Substitutions in an antibody Fv against a Moonvirus DUF4031 domain-containing protein

Target sequence, possibly a single domain of the protein: MTVYVDVLMNHGWKMRGHQVKNCHMFSDNIDELHAMAESIGMKRSWFQDKRVPHYDLRDIRRKKAVELGAIEVSRKEAVLLWRKFFLR

Starting Fv: VH: EVKLQESGPSLVKPSQTLSLTCSVTGDSSTSNHVSWIRQFPGNRLEYMGFVFSLGFARYNPSLKSRISITRDTSKNQYYLDLNSVTTEDTAVYYCANRVLPYWGQGTTVTVSS VL: DIELTQSPATLSVTPGNSVSISCRASQSVSISGVTHSLFWYQQKSHESPRLLIKYANELLSGIPSRFSGSGSGTDFTLSINSVETEDLAVYFCQQRRINRYTFGGGTKLEIK

Here is the predicted structure of the unmutated complex.
């Protein structure tokens, strides 16, 4: 199972007036991605079925994913993986 | 429970390539990612790197020109190659699970004429 | 890379007394305001390192409660309350921010 999480970043979303950071969780295997999401308590409806299929994670769920075996990648590494996995 | 075991030569001559194997048992091979760490005389630990999906690797910058870490997922084995060794590469070499708190017992490699 | 500086290099302590070991990072190892990618290891003679504390302050199951960790950002502390003779070891901090792991230089704890 190879699931990746990138860096927590400010994507413009706010909660109670504070900036909220999130990261992307993605995989080259969609079934493994959904299995990890379920294991960390995410709902299937939160899945972003886009050019880079992913879930958006906040700090606590990102930590849980890493503890269950997700691989942390930099933004540069994430872009390279996205090109490799999802570029047509 | 995951078990890791390092294997390879205990003595390597300067300028040669140090080649080590880490064999992993007791867990799913698709979720195991192995790091290589070495410990010099005097206790200093140095993270060497690991390999992840499809040939991407993370290496310590100080080793980047000399190091290669690869895997064979069908054998659940991970390989370390360190080129052009010197006596300064004398250390105990460990493989460790990237996520779980499992380390191999280590293998001592001496670089000497 | 993030350099980790441990101090002191050596401690000598009488059993029953408490000690603190410092780890300072050259840049922040925080993933968030509450999650810090800093880990503490114990290594006894002729053994592999043993993980004690994850994420700065989370004690692993089976580790004695006399061990604790604290800190944030760049400054972290491992504390041992009422040191026991079995605590003779070298202690290392490690950071794991973005899978480019580095270790501190180690602190040797000696028992008087």
């Amino acid at each position: 199972m190879t699931v990746y999480v990138d860096v927590l970043m400010n994507h413009g979303w706010k909660m109670r007036g504070h900036q909220v950071k999130n990261c992307h969780m993605f995989s080259d295997n969609i079934d493994e991605l959904h299995a990890m999401a379920e294991s960390i308590g995410m709902k299937r409806s939160w899945f972003q079925d886009k050019r880079v299929p992913h879930y958006d994670l906040r700090d606590i769920r990102r930590k849980k994913a890493v503890e269950l075996g997700a691989i942390e990648v930099s933004r540069k590494e994430a872009v390279l993986l996205w090109r490799k996995f999802f570029l047509r | 429970e995951v078990k890791l075991q390092e294997s390879g030569p205990s003595l390597v001559k300067p300028s040669q390539t140090l080649s080590l194997t880490c064999s992993v048992t007791g867990d799913s091979s698709t979720s195991n990612h192995v790091s290589w760490i070495r410990q010099f005389p005097g206790n200093r630990l140095e993270y060497m790197g690991f390999v992840f999906s499809l040939g991407f690797a993370r290496y310590n910058p100080s080793l980047k020109s000399r190091i290669s870490i690869t895997r064979d997922t069908s054998k659940n084995q991970y390989y370390l190659d360190l080129n052009s060794v010197t006596t300064e590469d004398t250390a105990v070499y460990y493989c460790a699970n990237r996520v779980l708190p499992y380390w191999g017992q280590g293998t001592t490699v001496t670089v000497s004429s | 890379d993030i350099e980790l500086t441990q101090s002191p290099a050596t401690l000598s302590v009488t059993p029953g007394n408490s000690v603190s070991i410092s780890c300072r990072a050259s840049q922040s190892v925080s993933i968030s305001g509450v999650t810090h990618s800093l880990f503490w290891y114990q290594q006894k003679s002729h053994e592999s390192p043993r993980l004690l504390i994850k994420y700065a302050n989370e004690l692993l199951s089976g580790i004695p409660s006399r061990f604790s960790g604290s800190g944030s950002g760049t400054d972290f502390t491992l504390s041992i309350n009422s040191v026991e003779t079995e605590d003779l070891a070298v202690y290392f901090c490690q950071q794991r921010r973005i899978n480019r792991y580095t270790f501190g230089g180690g602190t040797k704890l000696e028992i008087k």

The site spans a helix running from about Asp59 to Glu67, an extended stretch from Gly69 to Ser74, and a second helix carrying Glu77, Leu80, Leu81 and Lys84, with N-terminal residues such as Tyr4 and Leu8 alongside. In the starting design, CDR-L1 and CDR-L2 face the first helix, CDR-H2 covers the second helix and Tyr4, and loops from both chains meet over the stretch between.

Binder residues carry the prefix H: for the heavy chain or L: for the light chain, and target residues carry none. Numbering is sequential along each chain. Each candidate is made from, and compared with, the template, meaning the best design so far. All structures and binding outcomes here are computed predictions, not measurements.

1. L:threonine 35 to isoleucine ranks better than the starting design and becomes the template. In CDR-L1, L:Thr35 hydrogen-bonds to Asp59, whereas L:Ile35 rests against Asp59, Ile60 and Lys63. Covering Ile60 and the carbon portions of its charged neighbours seems to be worth more than the lost hydrogen bond.

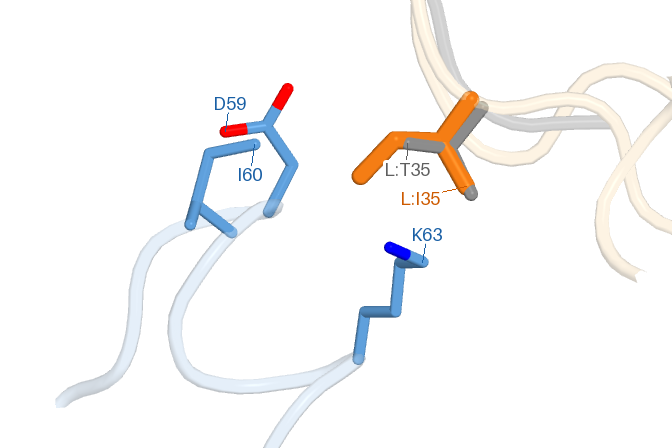
L:threonine 35 to isoleucine, with the old side chain in gray, the new one in orange, and target residues Asp59, Ile60 and Lys63 in blue. Dashes in these pictures mark polar contacts in a single prediction; some don't hold up in repeat predictions, and the text doesn't count them.

2. H:phenylalanine 52 to isoleucine is predicted to weaken binding greatly. The ring of H:Phe52, in CDR-H2, sits on a hydrophobic patch formed by Tyr4, Ile71 and Val73. With isoleucine, the Fv cannot be placed on the target with confidence. Hydrophobicity alone is apparently insufficient, and the patch may need the breadth of a flat ring.

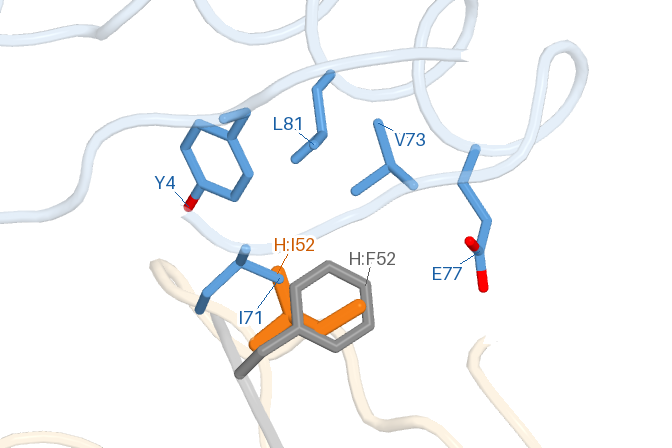
H:phenylalanine 52 to isoleucine, beside Tyr4, Ile71, Val73, Glu77 and Leu81.

3. With L:serine 32 to alanine, the candidate ranks far worse and is set aside. L:Ser32 in CDR-L1 lies against Asp59 and hydrogen-bonds to it, while the alanine version has no reliable binding geometry. Only a hydroxyl is removed, which suggests that its bond to the aspartate helps position this loop.

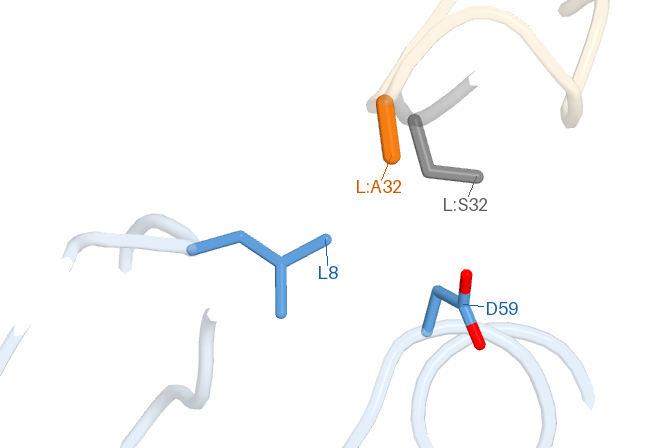
L:serine 32 to alanine, with Leu8 and Asp59.

4. L:glutamate 58 to tyrosine is predicted to bind much worse, so the glutamate stays. This CDR-L2 residue forms a salt bridge with Lys63 but also lies near the like charge of Glu67. Tyrosine would remove both the attraction and the repulsion, and it leaves the docking uncertain. The salt bridge may matter more, or the ring may be too bulky.

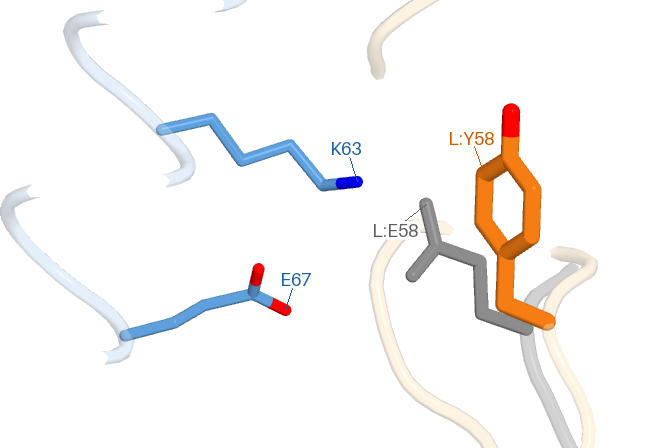
L:glutamate 58 to tyrosine, overlaid on the template's pose near Lys63 and Glu67.

5. Changing L:tyrosine 55 to lysine ranks far worse. L:Tyr55, also in CDR-L2, lies across Lys63 and Glu67. A lysine could in principle pair with Glu67, but no dependable complex emerges. It probably suffers from giving up the ring's packing surface and from bringing positive charge near Lys63.

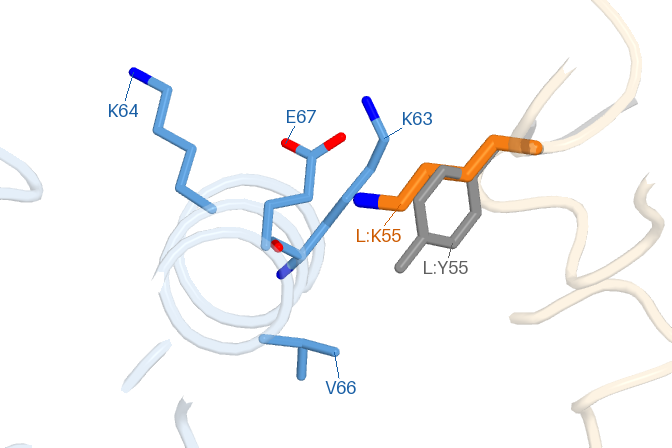
L:tyrosine 55 to lysine, overlaid on the template's pose with Lys63, Lys64, Val66 and Glu67.

6. H:phenylalanine 56 to leucine, L:lysine 54 to alanine and L:asparagine 99 to proline together are predicted to weaken binding sharply, and none is kept. In the template, H:Phe56 of CDR-H2 covers Leu80 and Leu81, framework residue L:Lys54 forms a salt bridge with Glu67, and L:Asn99 of CDR-L3 only grazes Glu72, Val73, Ser74 and Glu77. The candidate finds no convincing placement. Reduced packing, a lost charge pair or a loop distorted by proline could each contribute, and their effects cannot be separated.

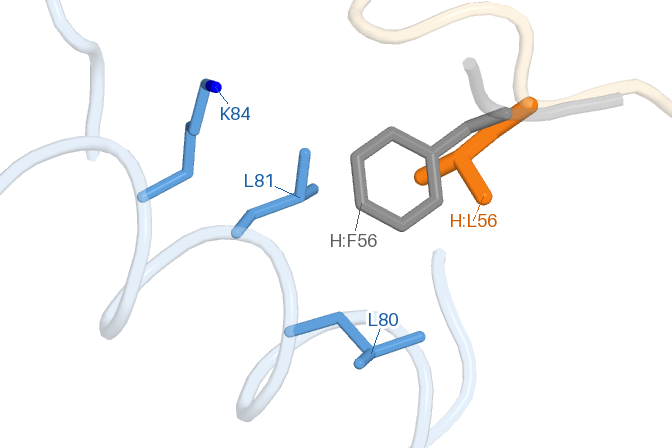
H:phenylalanine 56 to leucine, with Leu80, Leu81 and Lys84.

7. L:tyrosine 55 to histidine ranks far worse than the template. The tyrosine's contact with Lys63 and Glu67 gives way to a complex too uncertain to interpret. Histidine is aromatic but smaller and more polar, so simply having a ring does not appear to satisfy this part of the helix.

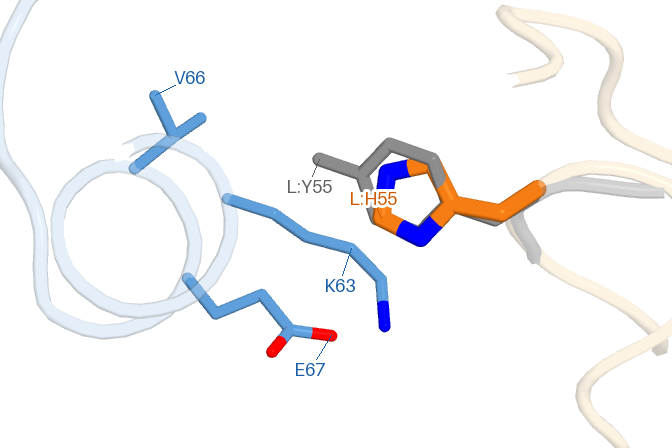
L:tyrosine 55 to histidine, laid onto the template's pose beside Lys63, Val66 and Glu67.

8. H:glycine 55 to aspartate is predicted to strengthen binding and joins L:Ile35 in the template. Neither residue makes a consistent contact with the target from this CDR-H2 position, so the contacts do not explain the gain. One possibility is that replacing a flexible glycine steadies the loop.

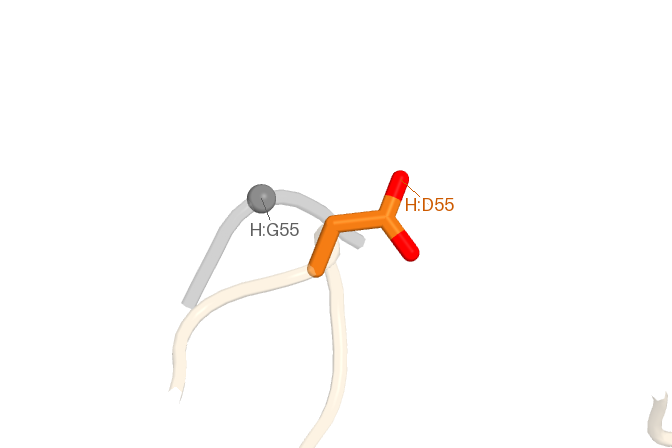
H:glycine 55 to aspartate, with the earlier binder laid onto the new pose and no target residue near enough to draw.

9. L:isoleucine 31 to leucine ranks about the same, and the template is unchanged. Either side chain only brushes Leu8, Arg62 and Glu72 from CDR-L1. A neutral result is plausible when similar hydrophobic residues are exchanged at a loosely engaged position.

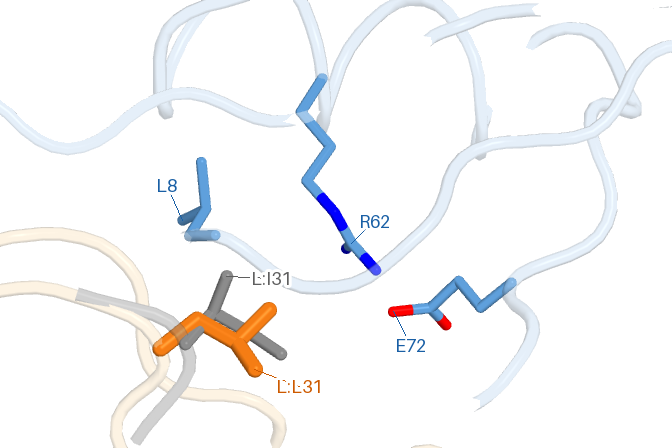
L:isoleucine 31 to leucine, near Leu8, Arg62 and Glu72.

10. H:phenylalanine 52 to isoleucine, now in the presence of H:Asp55, is again predicted to bind far worse. The template's ring rests on Tyr4 and Ile71. H:Ile52 stays against Tyr4 and adds a backbone hydrogen bond with it, but trades Ile71 for Glu77 and Leu81. Elsewhere, H:Phe56 gains contact with Glu77, while L:Ile98 in CDR-L3 loses Val73 and Ser74. The branched side chain seems to shift the Fv away from the central stretch, at a cost the new contacts do not repay.

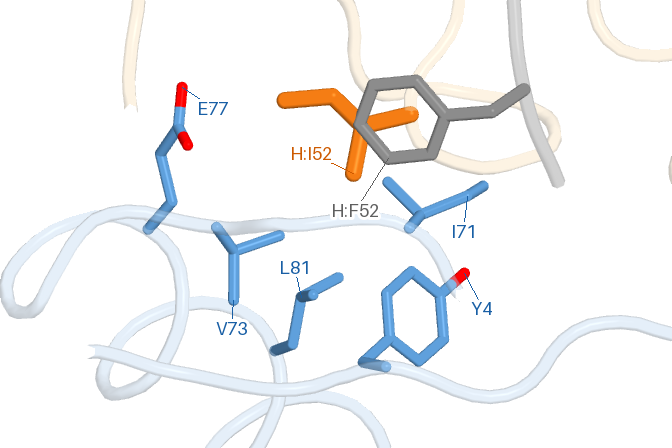
H:phenylalanine 52 to isoleucine, among Tyr4, Ile71, Val73, Glu77 and Leu81.

11. The substitution H:arginine 98 to methionine ranks much worse and is not adopted. From CDR-H3, H:Arg98 hydrogen-bonds to the backbone of Gly69 and Ala70. The methionine side chain cannot donate such bonds and makes no lasting contact. H:Phe52 also loses Ile71, and L:Ile98 loses Val73, suggesting that in this template the arginine helps seat the surrounding loops.

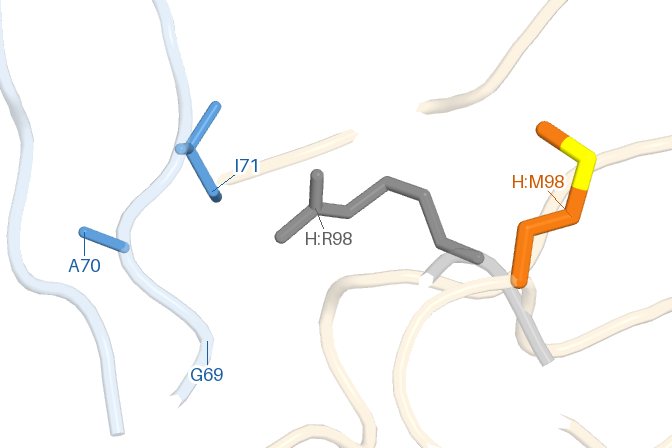
H:arginine 98 to methionine, with Gly69, Ala70 and Ile71.

12. A candidate combining H:serine 53 to asparagine, H:arginine 98 to methionine and L:isoleucine 31 to leucine is predicted to bind better, and all three enter the template. In CDR-H2, H:Ser53 by now touches and hydrogen-bonds to Thr2, whereas H:Asn53 bonds to Tyr4 and Lys84. H:Met98 again gives up the bonds to Gly69 and Ala70, and L:Leu31 only skims Leu8 and Arg62. Meanwhile H:Asn32 gains a hydrogen bond to the backbone of Met1, and H:Phe52 extends onto Val73 and Glu77. Since H:Met98 alone ranks far worse and L:Leu31 alone is neutral, the asparagine's longer reach plausibly compensates for the missing arginine. It is not tested alone, however, so the gain belongs to the combination.

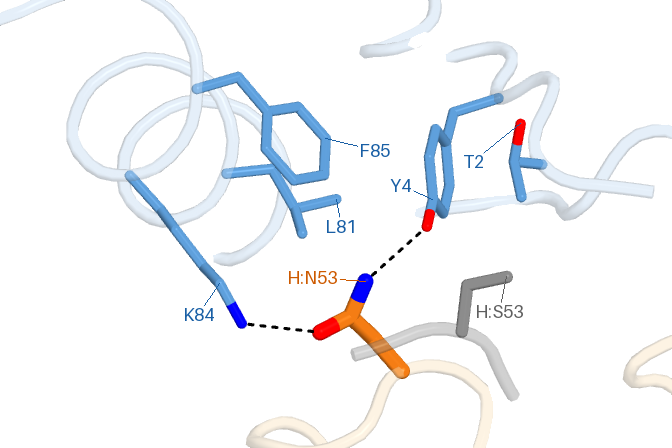
H:serine 53 to asparagine, with Thr2, Tyr4, Leu81, Lys84 and Phe85.

13. L:tyrosine 55 to valine is predicted to weaken binding severely. The template's tyrosine still spans Lys63 and Glu67, and with valine the Fv has no well-defined position. A short, branched side chain probably cannot reach across these residues, which sit a helical turn apart.

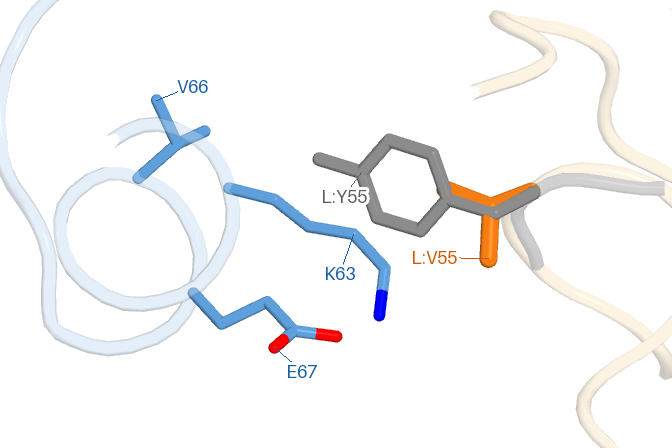
L:tyrosine 55 to valine, superposed on the template's pose with Lys63, Val66 and Glu67.

14. With H:phenylalanine 56 to valine, the Fv ranks far worse, so the phenylalanine is retained. Its ring covers Leu80, Leu81 and Lys84, whereas H:Val56 reaches only Leu81. The likely cost is the nonpolar surface left uncovered on the second helix.

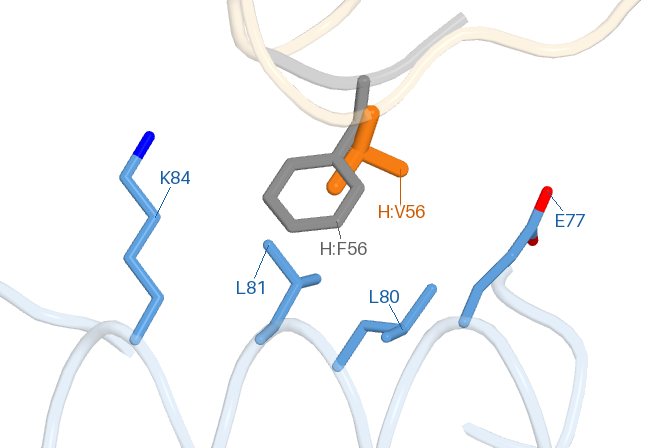
H:phenylalanine 56 to valine, beside Glu77, Leu80, Leu81 and Lys84.

15. L:tyrosine 55 to methionine is predicted to bind much worse. No trustworthy arrangement replaces the tyrosine's packing against Lys63 and Glu67. Methionine offers length and hydrophobicity but is narrow and flexible. Taken with lysine, histidine and valine, it points to a preference for a large, flat ring, though the tyrosine hydroxyl may also matter.

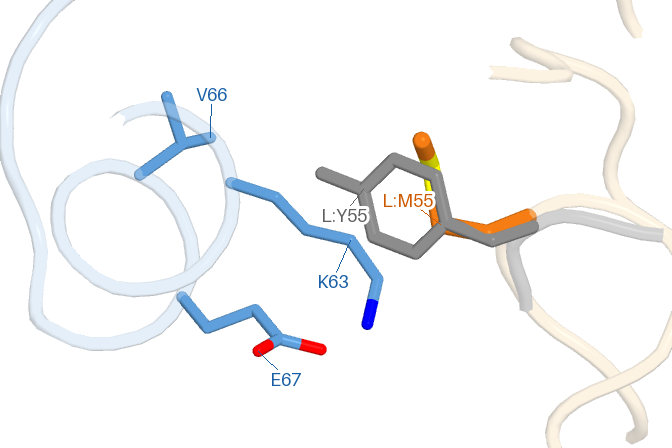
L:tyrosine 55 to methionine, overlaid on the template's pose near Lys63, Val66 and Glu67.

16. H:arginine 58 to glycine ranks far worse, and the template stands. H:Arg58 in CDR-H2 forms a salt bridge with Glu77 and a hydrogen bond to the backbone of Glu72. Glycine can supply neither side-chain interaction, and the binding mode becomes uncertain. Losing this polar anchor is the likely cause, perhaps compounded by a looser backbone.

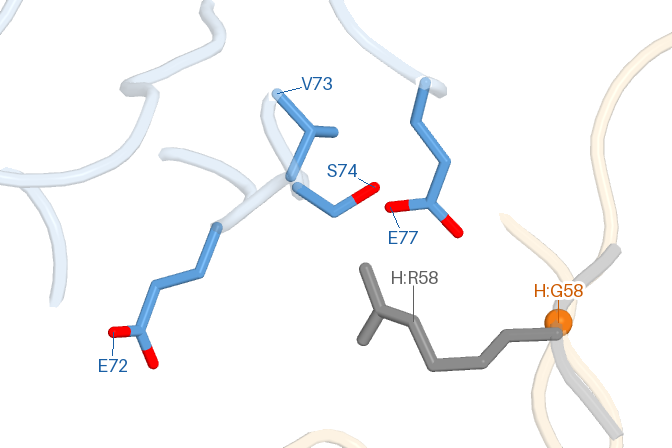
H:arginine 58 to glycine, laid onto the template's pose with Glu72, Val73, Ser74 and Glu77.

The best design overall is candidate 12, which differs from the start by H:Asn53, H:Asp55, H:Met98, L:Leu31 and L:Ile35. It ranks far better than the starting Fv, and its interface is predicted with moderate confidence. In this complex H:Asp55 forms a salt bridge with Lys84, which is not a steady contact when the aspartate first appears.

Final Fv: VH: EVKLQESGPSLVKPSQTLSLTCSVTGDSSTSNHVSWIRQFPGNRLEYMGFVFNLDFARYNPSLKSRISITRDTSKNQYYLDLNSVTTEDTAVYYCANMVLPYWGQGTTVTVSS VL: DIELTQSPATLSVTPGNSVSISCRASQSVSLSGVIHSLFWYQQKSHESPRLLIKYANELLSGIPSRFSGSGSGTDFTLSINSVETEDLAVYFCQQRRINRYTFGGGTKLEIK

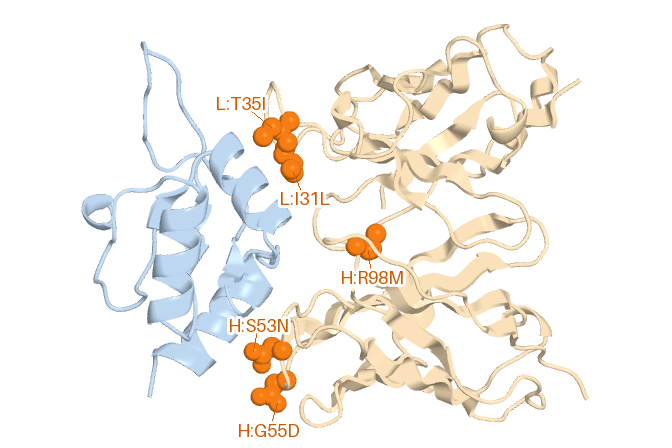
The whole final complex, with the target in pale blue, the binder in pale orange, and side chains that differ from the start as orange spheres.

Against this target, the predictions favor large aromatic side chains flanked by polar anchors. On the heavy chain, that means H:Phe52 on the patch around Tyr4, Ile71 and Val73, H:Phe56 over Leu80, Leu81 and Lys84, and H:Arg58 reaching Glu77 and the Glu72 backbone. An acid at H:55 is also favored, as is an amide at H:53 within the combination tested.

On the light chain, the favored pattern follows the first helix: a small hydrogen-bond donor at L:32 for Asp59, a hydrophobic residue at L:35 beside Ile60, tyrosine at L:55 across Lys63 and Glu67, and an acid at L:58 opposite Lys63. L:Lys54 pairs with Glu67 and L:Ile98 covers Val73 and Ser74, although neither is tested alone. L:31 accepts either isoleucine or leucine.

The predictions argue against replacing the large rings with smaller or aliphatic side chains, removing the hydroxyl at L:32, or breaking the salt bridges to Lys63 and Glu77. They also disfavor giving up the backbone hydrogen bonds of H:Arg98 unless other substitutions compensate.